Client: An exposed loop tyrosine stands out in this site on a CSD domain-containing protein from Pedobacter sp. HMWF019.

The target is: MNRTVLTGFINFINYQRKIGFITCTDTQISFILLAHDNPDLDFDKLFLNDRVTFEQRDGKYGHHAVNVRKTDSGITSVSAAP

My starting antibody Fv is: VH: EVQLVQSGAEVKKPGASVKVSCKASGYDVLRYYIHWVRQAPGQGLEWMGRIYFYNGNANYAQKFQGRVTMTRDTSISTAYMELSRLRSDDTAVYYCARDPLDYWGQGTLVTVSS VL: QSVLTQPPSVSEAPRQRVTISCSGSSSLSSSFFFHWYQQLPGKAPKLLIYYNYFRDAGVSDRFSGSKSGTSASLAISGLQSEDEADYYCAATDGRTMPYVFGGGTKLTVL

Backbone model:
């Protein structure tokens, strides 16, 4: 296994422009979330504070999140204030 | 089409409070923050805070902590910003805008004069 | 307490190119994203550039944004009289940090 899977949460999302940010849980680094980087991801089913897994790809806009997958939403009963 | 329509201009005396409304339409309102930004005459833009429509959680700029309250009524898709203990230097146009400040209301002039 | 510094004014001749700078203070993280807004007299600000580089829908390709470290630039080519406006940069980390605005730049087309 030569790839690193990271864990984070949706910190920001704009549904009309199909752009967002994911905050990596371990590093607190922000990753840009673009729809065209994630063609299998349904943006309309994402919500603020959703937990996701993703991989890092650096590109034109800095740190990009790719292969983004939503994890089980049943554990989101606790609201985190930043 | 996305629209943010604000309440009309207000004239207030020092020490009073003002509550500005912002009615949102044309999009899934619950999914977005509404931000409040003000602009004093001849001055730049100043971020005041934001509210998440879904749950009503708000964050305020430190300068306004203790004087500002942001609320919303989901049944009428309306956000509110209330500023208390007004001073003459609170005279400004107050804007609401959708995150990431891509659509703006028309602005509400609040004049504070004795 | 200016986190973002813009020149108060810039001017340039019609059909020429101008660049408006937005310099971040040392306290600004390099992970911040920049937006650019145009404000015509008596109007609300209008989004031009979001997340450093992306033009908003309907914005002319004469407008472009760039970022270097904690600083950003807005370039406008082929200047026209309707480009006379105030221009603001804003920065955010997309998380809990409030939006920070630059002081604004008045563009004059002479």
């Amino acid at each position: 296994m030569n790839r690193t899977v990271l864990t984070g949460f949706i910190n920001f999302i704009n549904y009309q422009r199909k752009i967002g940010f994911i905050t990596c849980t371990d590093t607190q680094i922000s990753f840009i979330l673009l729809a065209h980087d994630n063609p299998d991801l349904d943006f309309d089913k994402l919500f603020l504070n959703d937990r996701v897994t993703f991989e890092q790809r650096d590109g034109k806009y800095g740190h990009h999140a790719v292969n983004v997958r939503k994890t089980d939403s049943g554990i989101t009963s606790v609201s985190a204030a930043p | 089409e996305v629209q943010l329509v604000q309440s009309g201009a207000e004239v207030k005396k020092p020490g009073a409070s003002v509550k500005v409304s912002c009615k949102a339409s044309g999009y899934d309102v619950l999914r977005y923050y509404i931000h409040w930004v003000r602009q004093a005459p001849g001055q730049g833009l100043e971020w005041m805070g934001r509210i998440y429509f879904y749950n009503g959680n708000a964050n305020y700029a430190q300068k306004f902590q203790g004087r500002v309250t942001m609320t919303r009524d989901t049944s009428i898709s309306t956000a509110y910003m209330e500023l208390s203990r007004l001073r003459s230097d609170d005279t400004a146009v107050y804007y609401c805008a959708r995150d990431p400040l891509d659509y703006w209301g028309q602005g509400t002039l609040v004049t504070v004069s004795s | 307490q200016s986190v973002l510094t813009q020149p108060p004014s810039v001017s340039e001749a019609p059909r020429q190119r101008v660049t408006i700078s937005c310099s971040g203070s040392s306290s600004l993280s390099s992970s911040f994203f920049f937006h650019w807004y145009q404000q015509l007299p008596g109007k609300a600000p209008k989004l031009l550039i979001y997340y450093n580089y992306f033009r908003d829908a309907g914005v002319s390709d004469r407008f472009s944004g760039s970022k270097s470290g904690t600083s950003a630039s807005l370039a406008i080519s082929g200047l026209q009289s309707e480009d006379e406006a105030d221009y603001y940069c804003a920065a955010t980390d997309g998380r809990t940090m409030p939006y920070v605005f630059g002081g604004g730049t008045k563009l004059t087309v002479l």

Consultant: That is target Tyr15, which meets heavy Arg31 and heavy Tyr32. I mark binder residues heavy or light, numbered sequentially along each chain. All structures and outcomes here are predictions, not experimental measurements.

Client: Does heavy p.Tyr32Arg with heavy p.Tyr33Leu damage the interface?

Consultant: Yes, predicted binding suffers. Heavy Tyr32 rests against target Tyr15, while heavy Tyr33 only grazes target Leu48. The variant has no reliable pose, and neither mutation can be blamed alone.

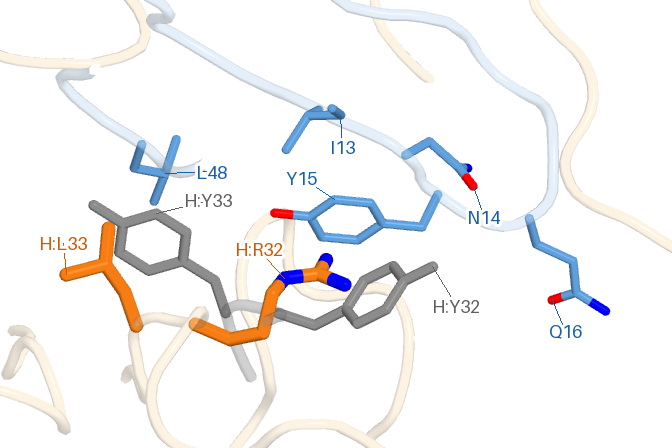
Heavy p.Tyr32Arg and p.Tyr33Leu, old side chains gray and new orange, with target Tyr15 and Leu48 in blue. In every panel, a dashed line is a polar contact in that particular model; the text goes by what most predictions agree on, which may be fewer bonds.

Client: Would binding stay the same with heavy p.Tyr33Arg and p.Pro100Asp?

Consultant: No, it is predicted to increase, making this the baseline. Heavy Arg33 meets target Leu48 more fully; heavy Asp100 keeps proline's contact with target Phe12 but loses Asn14. These contacts don't clearly explain the gain.

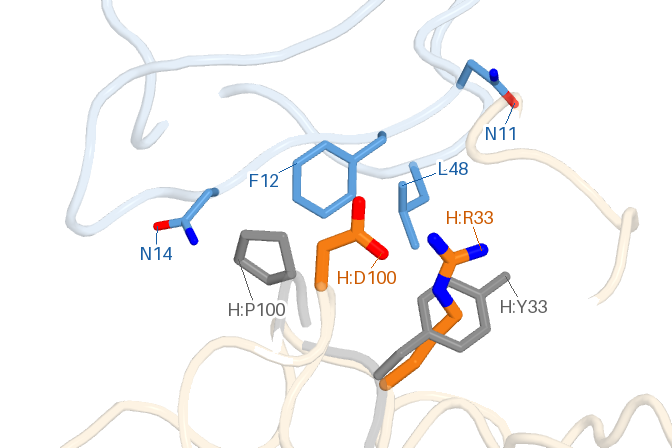
Heavy p.Pro100Asp and p.Tyr33Arg with target Phe12, Asn14 and Leu48.

Client: Is combining heavy p.Tyr32Trp, heavy p.Tyr103Arg and light p.Tyr53Asn an upgrade or a downgrade?

Consultant: Neither, as modelled, so the baseline stays. Heavy Trp32 keeps the packing but loses hydrogen bonds to the target backbone. Heavy Arg103 gives up a bond to target Gln16 and approaches the like-charged Arg17. New hydrogen bonds, from light Asn53 to target Tyr61 and from heavy Arg31, may compensate.

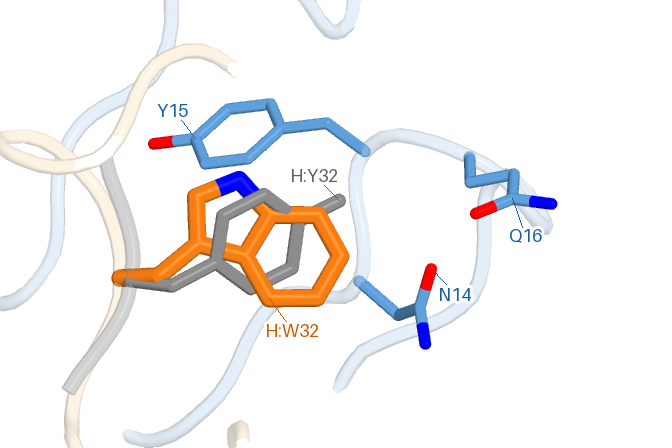
Heavy p.Tyr32Trp with target Asn14, Tyr15 and Gln16.

Client: Does light p.Gly94Asn harm the interface?

Consultant: No, predicted binding holds. Glycine skims target Asn11 and Phe12, and asparagine merely brushes Phe21. The baseline keeps glycine.

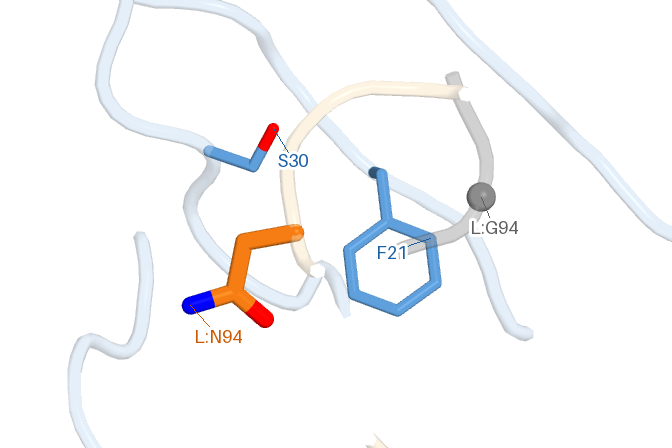
Light p.Gly94Asn with target Phe21 and Ser30, the old binder overlaid on the new pose.

Client: With heavy p.Arg31Lys and light p.Tyr51Asp, is binding unchanged?

Consultant: No, it is predicted to fall sharply. Heavy Arg31 lies against target Tyr15 and hydrogen-bonds to the Asp44 backbone; light Tyr51 covers target Phe12, Ile19 and Phe21. A carboxylate probably suits that greasy patch poorly, but no dependable pose emerges, and either mutation could be responsible.

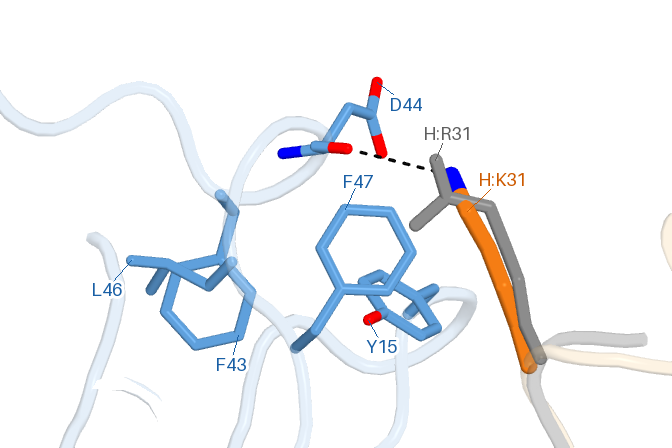
Heavy p.Arg31Lys with target Tyr15 and Asp44.

Client: Upgrade or downgrade for heavy p.Arg31Ser, p.Tyr32Val and p.Asp100Gln?

Consultant: A large predicted downgrade. In the baseline, heavy Arg31 and Tyr32 both touch target Tyr15 and bond to the target backbone, while heavy Asp100 meets target Phe12. Serine and valine may be too short to substitute, though the variant's placement is uncertain.

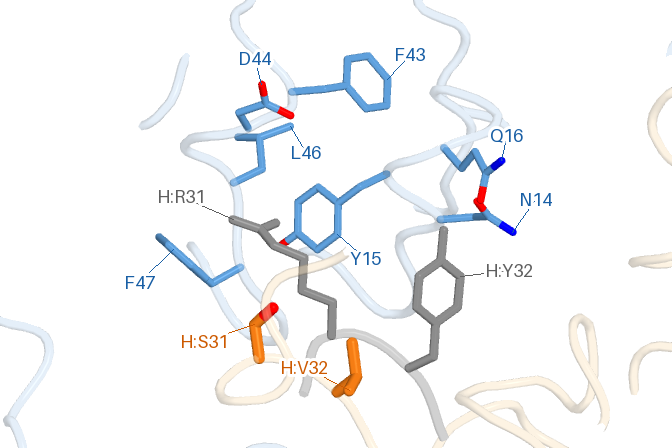
Heavy p.Arg31Ser and p.Tyr32Val with target Tyr15, Gln16 and Asp44.

Client: Does heavy p.Arg31Met alone do damage?

Consultant: Yes, binding is expected to suffer, and no trustworthy pose results. Methionine is long, but its side chain cannot donate arginine's hydrogen bond to the target Asp44 backbone, which may be the cost.

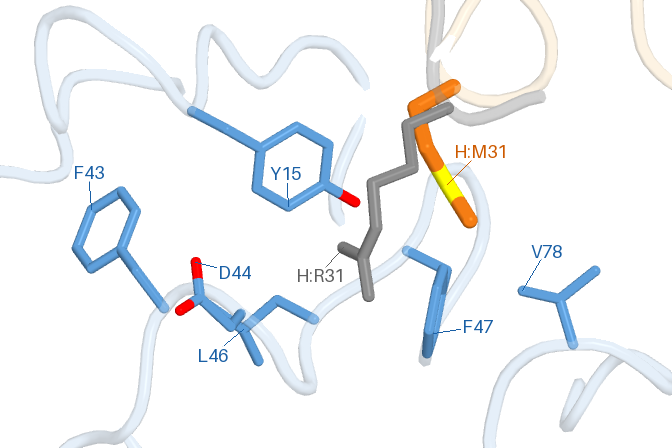
Heavy p.Arg31Met with target Tyr15, Asp44 and Phe47.

Client: If heavy p.Tyr52Trp is the only difference, does binding remain the same?

Consultant: No, computed binding increases, and we carry it forward. Tyrosine touches target Leu48; tryptophan reaches Phe47 too, suggesting that the larger ring covers this hydrophobic loop better. Heavy Tyr54 also meets target Phe47, light Phe33 reaches target Tyr61, and light Gly94 gains a backbone hydrogen bond to target Ser30.

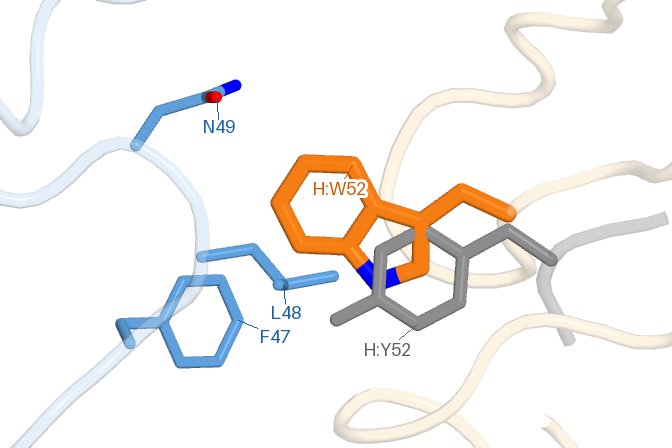
Heavy p.Tyr52Trp with target Phe47 and Leu48.

Client: Is light p.Phe33Tyr a step up or down?

Consultant: A predicted step up, and the new baseline. The ring still contacts target Phe21, Ile32 and Tyr61, and now hydrogen-bonds to the Tyr61 backbone. The hydroxyl plausibly adds an anchor without sacrificing the ring's packing.

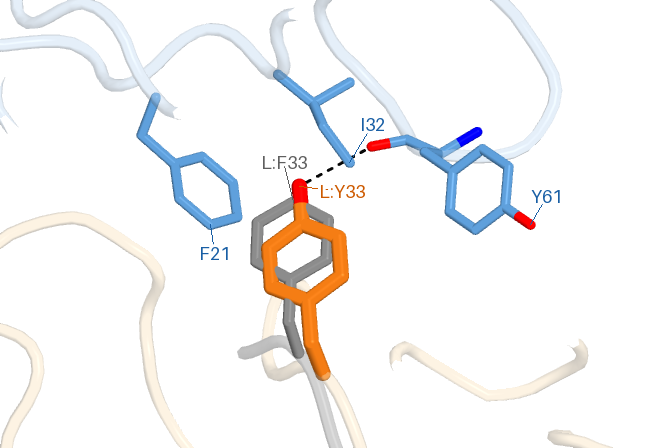
Light p.Phe33Tyr with target Phe21, Ile32 and Tyr61.

Client: Can you tell me whether light p.Gly94Glu hurts?

Consultant: Yes, predicted binding suffers badly. Glutamate touches target Asn11, but glycine's backbone bond to Ser30 disappears. Light Arg95 loses its bond to target Asn11, and light Met97 leaves target Phe12 and Phe21. The long, charged side chain seems to unseat this binder loop.

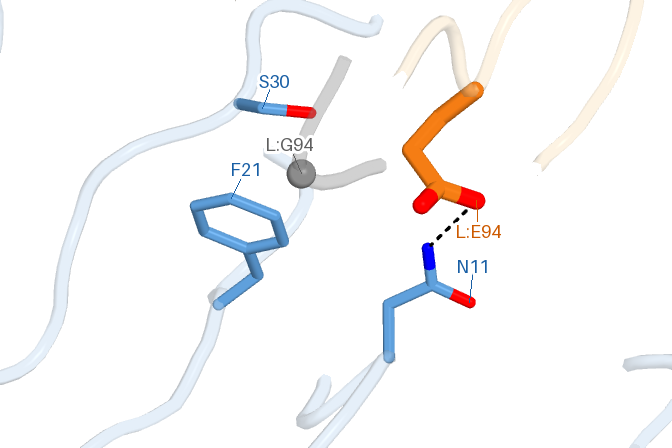
Light p.Gly94Glu with target Asn11, Phe21 and Ser30, the old binder overlaid on the new pose.

Client: Would light p.Tyr51Met leave binding as it is?

Consultant: No, modelled binding decreases. Methionine retains target Ile19 and Phe21 and adds Ile32, yet light Tyr33 loses target Tyr61, and heavy Asp100 loses a hydrogen bond to target Asn14. The tyrosine may help position the surrounding interface.

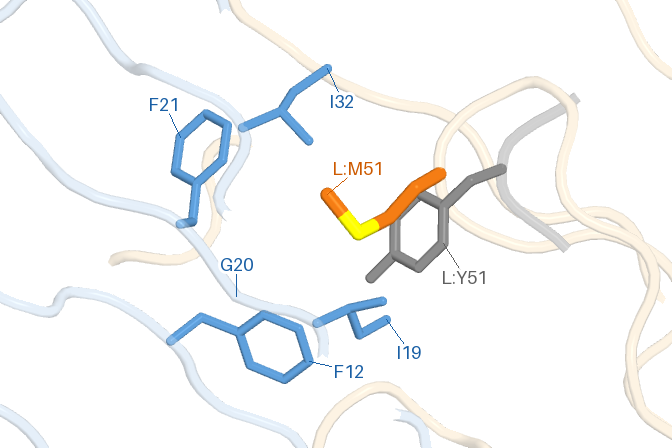
Light p.Tyr51Met with target Ile19, Phe21 and Ile32.

Client: Is heavy p.Arg31Leu an upgrade or a downgrade?

Consultant: A steep predicted downgrade. Leucine still touches target Tyr15 but loses Asp44 and its backbone bond, while heavy Trp52 and Tyr54 leave target Phe47. As with methionine, hydrophobic bulk appears insufficient.

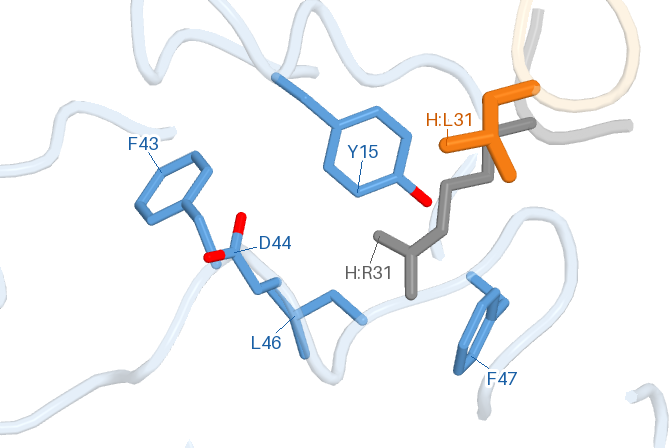
Heavy p.Arg31Leu with target Tyr15, Asp44 and Phe47.

Client: Do heavy p.Arg33Tyr, light p.Tyr53Gly and light p.Gly94Pro together damage the interface?

Consultant: No, predicted binding benefits, and all three enter the baseline. The restored heavy Tyr33 trades a bond to the target Asn11 backbone for contact with Leu48. Light Gly53 largely abandons target Lys60 and Tyr61. Light Pro94 nestles against target Phe21 and Ser30, its backbone bond shifting from Ser30 to Asn11. Proline may steady the loop, but its contribution isn't isolated.

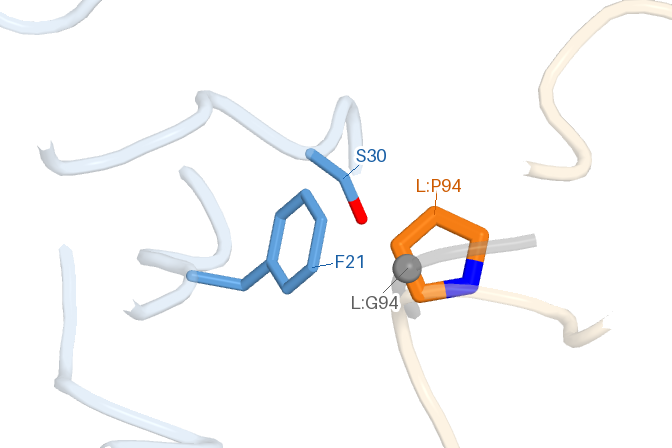
Light p.Gly94Pro with target Phe21 and Ser30.

Client: Does binding stay the same with light p.Gly53Arg?

Consultant: Yes, it is predicted to stay about level, so glycine remains. Arginine leans on target Tyr61, which glycine hardly reaches, but light Phe54 loses that contact, apparently an even trade.

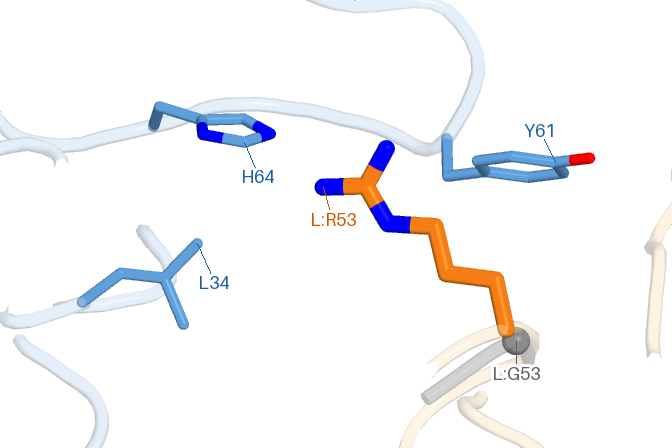
Light p.Gly53Arg with target Leu34, Tyr61 and His64.

Client: Is light p.Arg95Tyr a gain or a loss?

Consultant: A predicted loss. Tyrosine preserves the backbone bond to target Asn11 and adds a hydrogen bond to Gln28, so the contacts don't explain it.

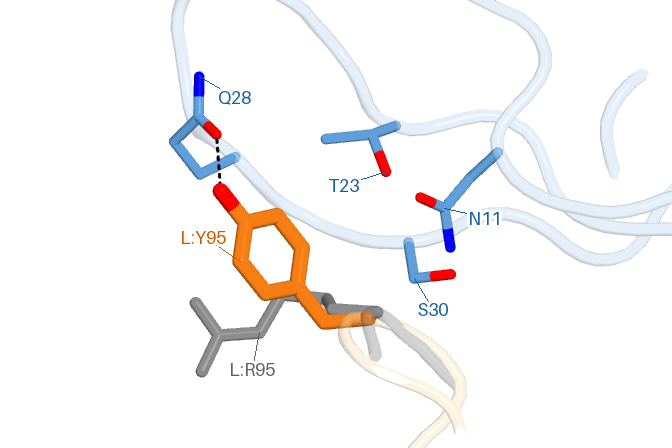
Light p.Arg95Tyr with target Asn11 and Gln28.

Client: Does combining heavy p.Asp99Ser, light p.Tyr33Val and light p.Tyr51Arg do harm?

Consultant: Yes, computed binding drops greatly. Heavy Ser99 loses target Phe12, and light Val33 loses target Phe21, Ile32 and Tyr61. Light Arg51 bonds to target Asn11 but leaves Ile19, lying against Phe12 and Phe21. Lost aromatic packing is a plausible cause, though the effects are inseparable.

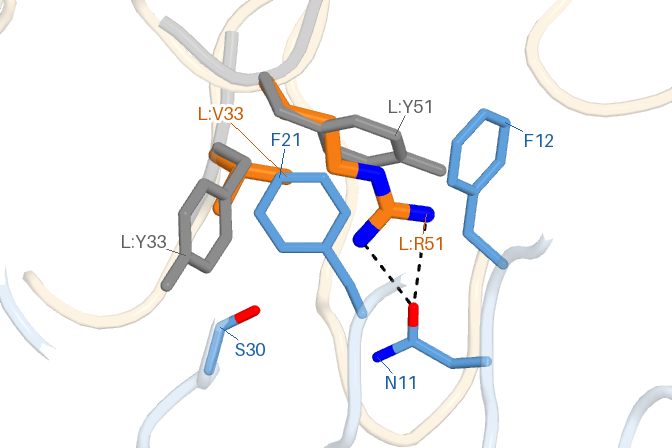
Light p.Tyr51Arg and p.Tyr33Val with target Asn11, Phe12 and Phe21, the old binder overlaid on the new pose.

Client: Which design is best overall?

Consultant: The one carrying heavy p.Tyr52Trp and p.Pro100Asp with light p.Phe33Tyr, p.Tyr53Gly and p.Gly94Pro. Its predicted binding is far better than the start's, with a confidently modelled interface.

Its sequence is: VH: EVQLVQSGAEVKKPGASVKVSCKASGYDVLRYYIHWVRQAPGQGLEWMGRIWFYNGNANYAQKFQGRVTMTRDTSISTAYMELSRLRSDDTAVYYCARDDLDYWGQGTLVTVSS VL: QSVLTQPPSVSEAPRQRVTISCSGSSSLSSSFYFHWYQQLPGKAPKLLIYYNGFRDAGVSDRFSGSKSGTSASLAISGLQSEDEADYYCAATDPRTMPYVFGGGTKLTVL

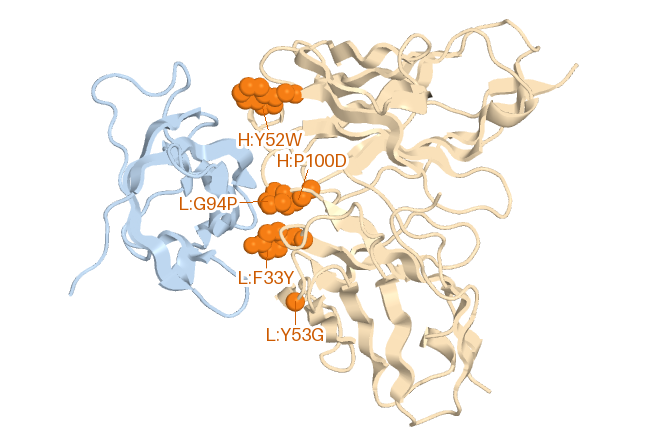
The final complex, target pale blue and binder pale orange, with side chains that differ from the start as orange spheres.

Client: What does this target want from a binder?

Consultant: Around target Tyr15, the predictions favor heavy Arg31, bonding to the target Asp44 backbone, and an aromatic at heavy 32. They favor rings on the hydrophobic patches: heavy Trp52 at target Leu48, light Tyr51 at target Ile19 and Phe21, and light Tyr33 at target Phe21 and Ile32, with its bond to Tyr61.

Heavy Asp100 and light Pro94 are favored only as parts of combinations. Heavy Asp102 and light Asp56 form salt bridges with target Arg17, though no variant tests them. Light 53 appears tolerant.

The predictions argue against methionine or leucine at heavy 31, glutamate at light 94, tyrosine at light 95, and giving up the ring at light 51.